# Substitutions in a minibinder against an SprT-like domain-containing protein

The target is an SprT-like domain-containing protein.

Target sequence: MQSPAGGWLSISSERGDDWLAEQLENLWEDRFQDTPRVNNVEIYFARPWKTRLGVISLIGNGHQTSIRINSLLCDSQVPDEICIVTVAHELVHYAHGFGSPLPRKFAHPHQGNVVSRELVLRGLSRELQYYRDWIADNWYPFYYSQMGHRRGRGHLRDVHRQPHARSAACHT

Starting binder sequence: SIKEELIKMIKKFMEDYDGLSEEERKFLEKLIEKLEKVGDDGDDEKYNEIIKMINNFKKKHNDDRDVFTLLVFLRDKIKDN

Predicted structure:
């Protein structure tokens, strides 16, 4: 069935929340075995943020961690590695005690490039580099193609859709 | 103007994102400062300097994914105009 939003025809397939949950489980089992899962953890595609790819939040008085992934990453034009590294980044925050009940290991979630160093130590250096290169080369035109075309006219931007994940986010 | 759009984007990001380290905050404030000094008629030399600042910071400080993505967006918006 053709999507009628702004007349855009897409032939690409999309990822779903089940696929995303599978990636979380695979990463936890393969790369994060030493990170205890100490509360309920959910993951799903949430909102089409301009500059945020993922957000981790501790809610329900610590009983629940929510990992929300940018819904633009549903589109199969975005390589799987972008989603996988985004999820891995949130798992590092979880392991470091940000957005989880685990003890905090650092004063700030990104001090001294601790997330990147952790991902490298866990064997994800090639995926991380691919991720950075892809974002640097492709995110802006991809974002514009998705969000500009949904309006169907002009080049006016709607800044009202800026992410408001600040209060719920572990800083990702 | 493009410089005003860029400044608004940075300020909105800083208002909405409470995860900024001190180093990241100082860098974004410096970007705003540099953008404010760009002339009304545009100044390719100053925009080239700003792009160099962005690229250098991204290379050295790529851990904060949201800041990295903001900087990519700012750079490409400058180049697109």

All structures and binding effects here are computed, not measured, and may be mistaken.

## Round 1: p.Asp66Ser

With p.Asp66Ser, predicted binding is essentially unchanged. Asp66, in the binder's fourth helix, forms a salt bridge with target Arg52, whereas neutral serine only grazes that residue. The charge pair seems dispensable, but the starting design remains the parent sequence.

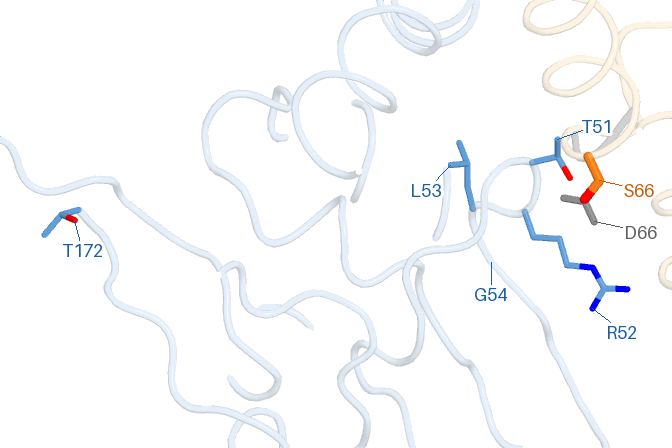
Binder p.Asp66Ser, with the old side chain gray, the new one orange, and target residues, including Thr51 and Arg52, blue. Only one of the repeated predictions is pictured each time, with dashes for its possible hydrogen bonds; the description keeps to bonds found in a majority of the models.

## Round 2: p.Gly19Gln + p.Arg75Leu

The p.Gly19Gln + p.Arg75Leu variant is predicted to bind far worse and is dropped. In a binder loop, Gln19 keeps the backbone hydrogen bond to target His108 and adds contact with Pro109. In helix 4, leucine cannot replace Arg75's hydrogen bond to the target's Ala136 backbone. That loss is a plausible cause, though neither substitution is tested alone.

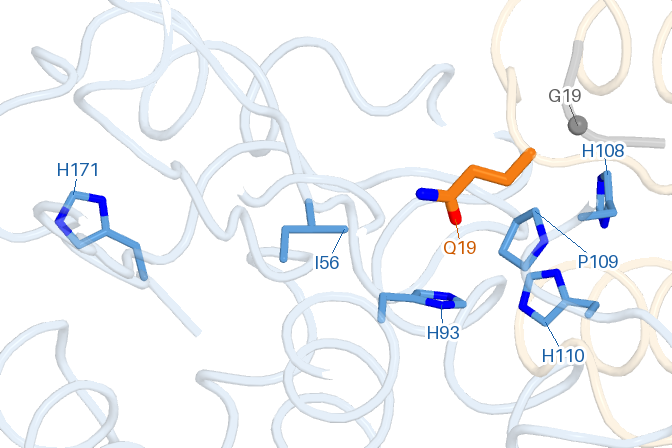
Binder p.Gly19Gln near target His108, Pro109 and His110.

## Round 3: p.Asp66Ala

On its own, p.Asp66Ala is expected to hurt greatly, so the parent sequence stays. The salt bridge to target Arg52 disappears, and a backbone hydrogen bond to target Thr172 forms. Serine also gives up that bridge, so the cause may lie elsewhere: here binder Tyr17 leaves Arg52, and binder Arg65 loses its hydrogen bond to target Gly54.

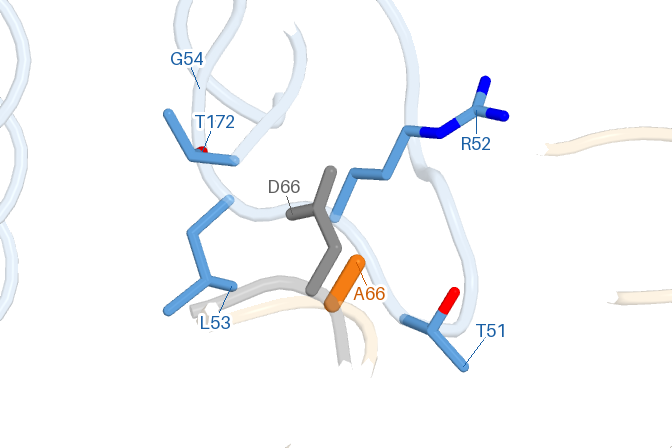
Binder p.Asp66Ala with target Arg52, Gly54 and Thr172.

## Round 4: p.Leu70Val

Much worse binding is predicted for p.Leu70Val, which is discarded. Both side chains touch target Thr51 from helix 4, although binder Ser21 loses its hold on target His108. The local contact does not explain the drop. Valine, shorter and branched near the backbone, may suit this helix poorly.

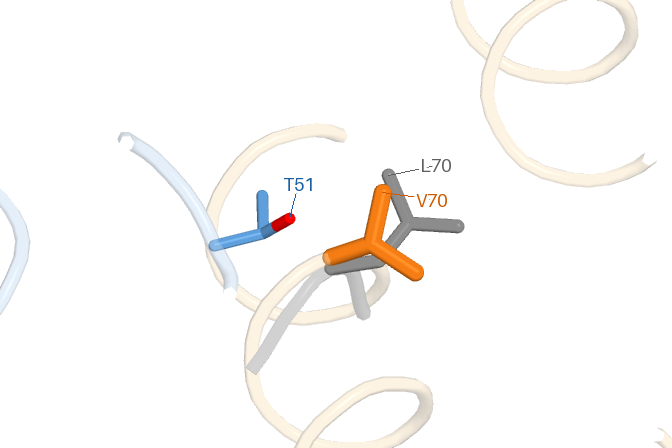
Binder p.Leu70Val beside target Thr51.

## Round 5: p.Arg65Gln

The p.Arg65Gln variant is predicted to bind better and becomes the parent sequence. From the start of helix 4, arginine forms a salt bridge with target Glu90 and hydrogen bonds to the Gly54 and Thr86 backbones. Glutamine trades these for hydrogen bonds to target His89 and Tyr131, while binder Asp63 gains hydrogen bonds to target His110. A shorter, neutral amide, able to both donate and accept, may fit this polar site more comfortably.

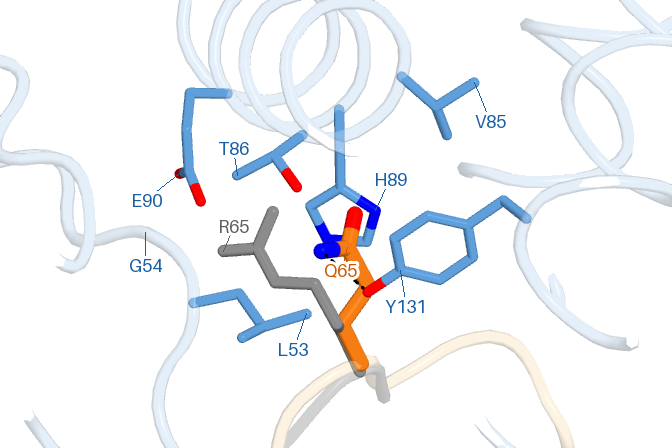
Binder p.Arg65Gln among target His89, Glu90 and Tyr131.

## Round 6: p.Asp66Ala + p.Phe73Ile

Together, p.Asp66Ala + p.Phe73Ile are expected to help, and both join the parent sequence. Ala66 gives up the salt bridge to target Arg52. Further along helix 4, Ile73 keeps phenylalanine's contacts with target Lys50 and Trp139 but not those with Tyr140, Tyr143 and Tyr144. Binder Asn62 gains a backbone hydrogen bond to target Asn113, while the recent hydrogen bonds to target His89 and His110 vanish.

These contacts do not readily explain the gain, and neither substitution can take sole credit. The contrast with round 3 suggests that alanine's effect depends on the surrounding sequence.

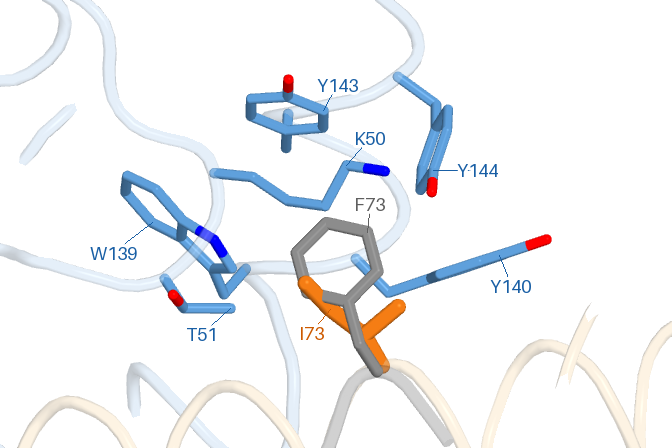
Binder p.Phe73Ile with target Lys50, Trp139 and Tyr140.

## Round 7: p.Thr69Val + p.Asp76Gly

Predicted binding holds level with p.Thr69Val + p.Asp76Gly, and neither is kept. In helix 4, valine retains threonine's contacts with target Thr51 and Trp139 and adds Leu53, while glycine gives up most of Asp76's contact with target Tyr140. The effects could be small or could cancel.

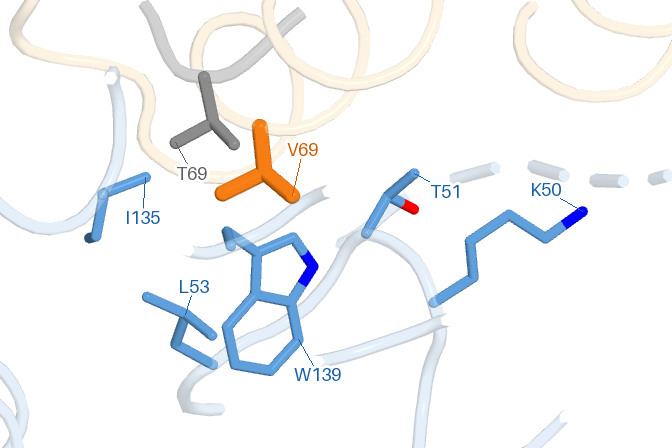
Binder p.Thr69Val near target Thr51, Leu53 and Trp139.

## Round 8: p.Asp63Trp + p.Gln65Ala

The combination p.Asp63Trp + p.Gln65Ala is expected to hurt severely and is rejected. In the parent sequence, loop residue Asp63 hydrogen-bonds to the target backbone at Val114, Val115 and Ser116, and Gln65 to target Tyr131. The variant cannot be placed reliably, so its contacts are unknown. A small carboxylate suits the exposed backbone amides at the start of a helix, and bulky tryptophan probably cannot stand in, but removing the glutamine amide may also contribute.

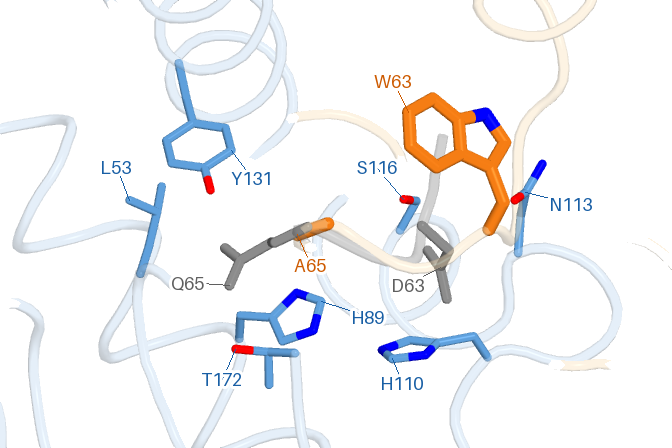
Binder p.Asp63Trp + p.Gln65Ala laid onto the earlier design's pose, near target His110, Ser116 and Tyr131.

## Round 9: p.Tyr17His

Little change in binding is predicted for p.Tyr17His, which is not retained. This loop tyrosine only brushes target Arg52 and His110, and histidine just skims Arg52, so there is probably little to lose.

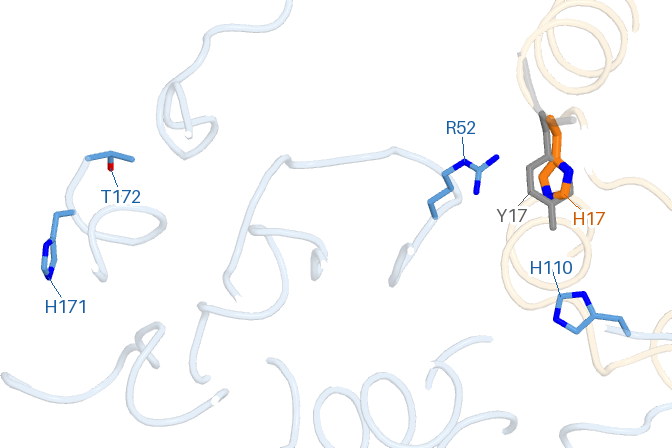
Binder p.Tyr17His beside target Arg52 and His110.

## Round 10: p.Thr69Val

Alone, p.Thr69Val is expected neither to help nor to hurt, and the parent sequence stands. Swapping a hydroxyl for a methyl again adds target Leu53 to the Thr51 and Trp139 contacts, without evident benefit. This suggests that Gly76 in round 7 is also close to neutral.

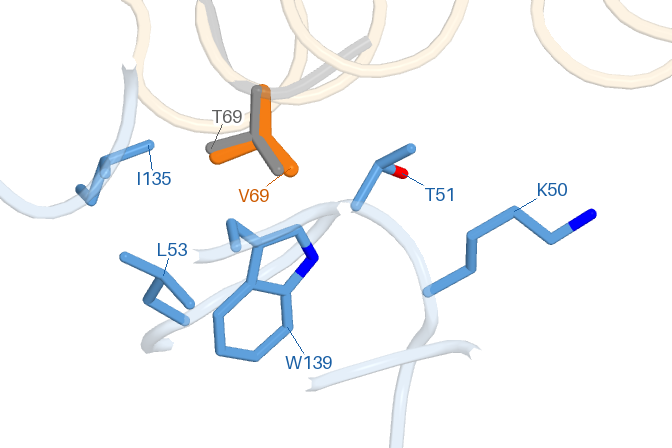
Binder p.Thr69Val among target Thr51, Leu53, Ile135 and Trp139.

## Round 11: p.Met9Glu

The p.Met9Glu variant is predicted to bind about as well as the parent sequence and is set aside. In helix 1, methionine hardly reaches target Lys50, whereas glutamate forms a salt bridge with it. Binder Lys77 gains a hydrogen bond to target Tyr144 but also approaches Lys50, so repulsion may offset the gains.

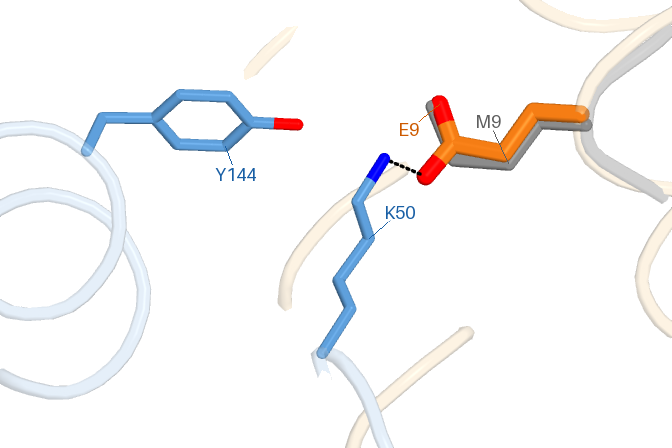
Binder p.Met9Glu with target Lys50 and Tyr144.

## Round 12: p.Gly19Glu + p.Lys77Ala

The prediction scarcely moves for p.Gly19Glu + p.Lys77Ala, so neither is adopted. Glu19 loses the backbone hydrogen bond to target His108. In helix 4, Ala77 still touches target Tyr140 but no longer Tyr144. Both lost contacts appear expendable.

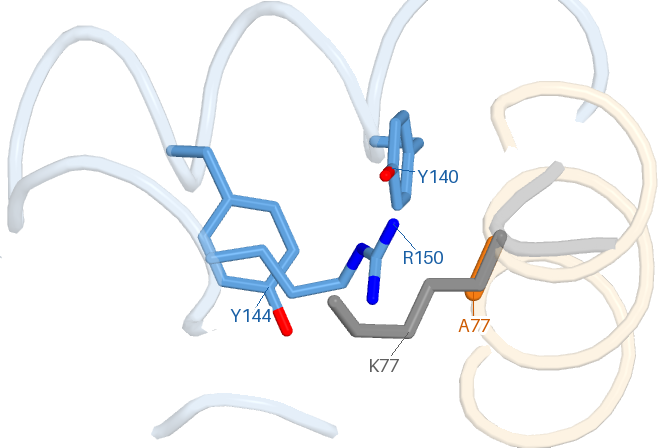
Binder p.Lys77Ala near target Tyr140 and Tyr144.

## Round 13: p.Ala66Met + p.Leu70Arg

With p.Ala66Met + p.Leu70Arg, the design is predicted to bind far worse and is discarded. In the parent sequence, Ala66 lies lightly against target Thr51 and Arg52, and Leu70 rests on Thr51. No dependable placement emerges for the variant. Longer side chains may crowd this target loop, and arginine may repel its Lys50 and Arg52, but the two substitutions' effects cannot be separated.

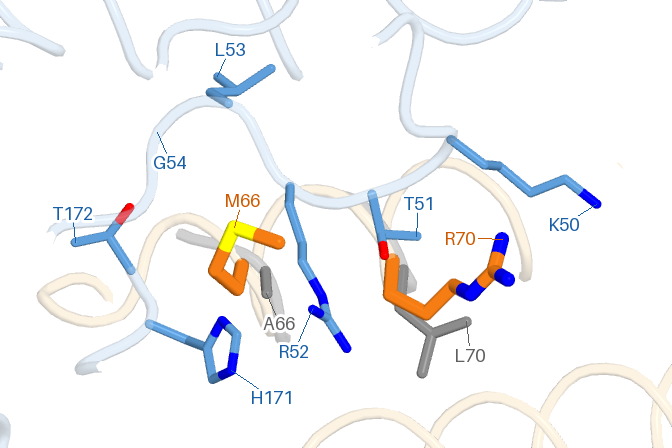
Binder p.Ala66Met + p.Leu70Arg laid onto the earlier design's pose, beside target Lys50, Thr51 and Arg52.

## Round 14: p.Gly19Gln + p.Lys77Glu

No real effect is expected from p.Gly19Gln + p.Lys77Glu, and the parent sequence stays. Gln19 preserves the backbone hydrogen bond to target His108. Glu77 keeps contact with target Tyr140 and exchanges Tyr144 for a salt bridge with Arg151. Tolerance of Gln19 here points toward Leu75 as the problem in round 2, although the surrounding sequence differs.

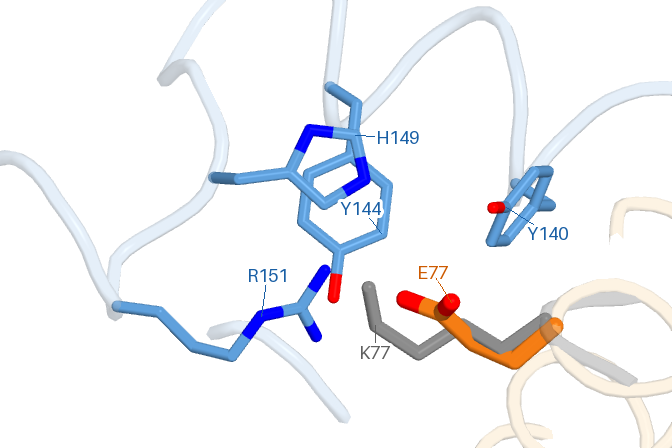
Binder p.Lys77Glu with target Tyr140, Tyr144 and Arg151.

## Round 15: p.Gly19Leu

Predicted binding is similar with p.Gly19Leu, which is not carried forward. The hydrogen bond to target His108 survives, as it uses the binder's backbone. Binder Asp18 gains a salt bridge with target Arg52, to no apparent advantage.

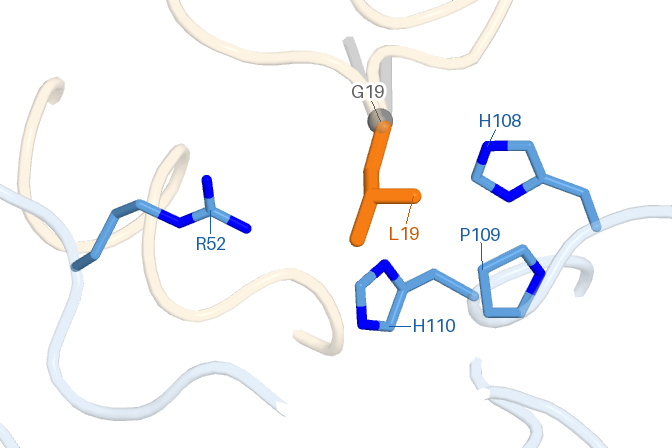
Binder p.Gly19Leu near target Arg52 and His108.

## Round 16: p.Gln65Glu + p.Asp80Glu

The pair p.Gln65Glu + p.Asp80Glu leaves predicted binding about the same and is not kept. Glu65 leaves target His89 and Tyr131 to hydrogen-bond with the Leu53 and Gly54 backbones, where the like charge of target Glu90 may cancel any benefit. At the end of helix 4, Glu80 reproduces aspartate's hydrogen bond to target Tyr140.

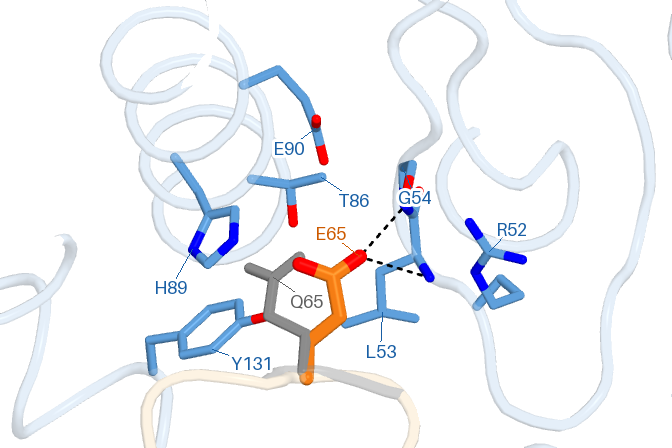
Binder p.Gln65Glu among target Leu53, Gly54, Glu90 and Tyr131.

## The resulting design: p.Arg65Gln + p.Asp66Ala + p.Phe73Ile

The best design carries the substitutions from rounds 5 and 6. It is predicted to bind far better than the starting binder, with a confidently modelled interface.

Final sequence: SIKEELIKMIKKFMEDYDGLSEEERKFLEKLIEKLEKVGDDGDDEKYNEIIKMINNFKKKHNDDQAVFTLLVILRDKIKDN

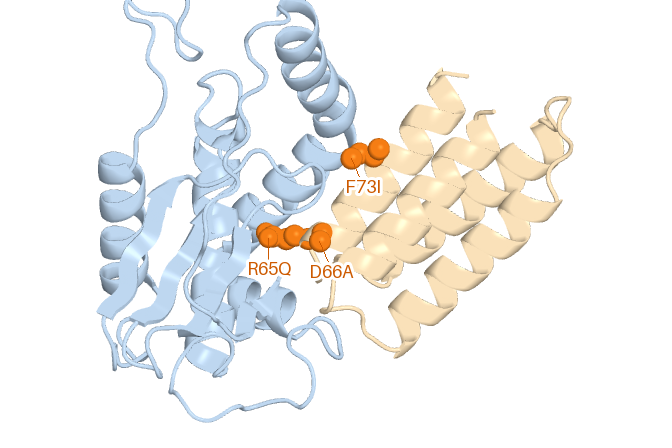
The whole final complex, with the target pale blue, the binder pale orange, and side chains that differ from the start as orange spheres.

## What this target wants from a binder

The modelled interface rests on binder helix 4 and the loop before it. The predictions favor keeping Asp63 against the target backbone from Val114 to Ser116, and a mid-sized polar residue at binder position 65, where glutamine meets target His89 and Tyr131. They also favor Leu70 against target Thr51, Ala66 paired with Ile73, and probably Arg75 reaching target Ala136. Binder Phe68 and Val72 provide hydrophobic contact with target Ile135, though neither is varied.

Binder positions 9, 17, 19, 69, 76, 77 and 80 appear tolerant, and extra salt bridges around the edge bring no predicted gain. The predictions argue against Val70, against Ala66 alone in the starting sequence, and against the pairs Trp63 with Ala65, Met66 with Arg70, and Gln19 with Leu75.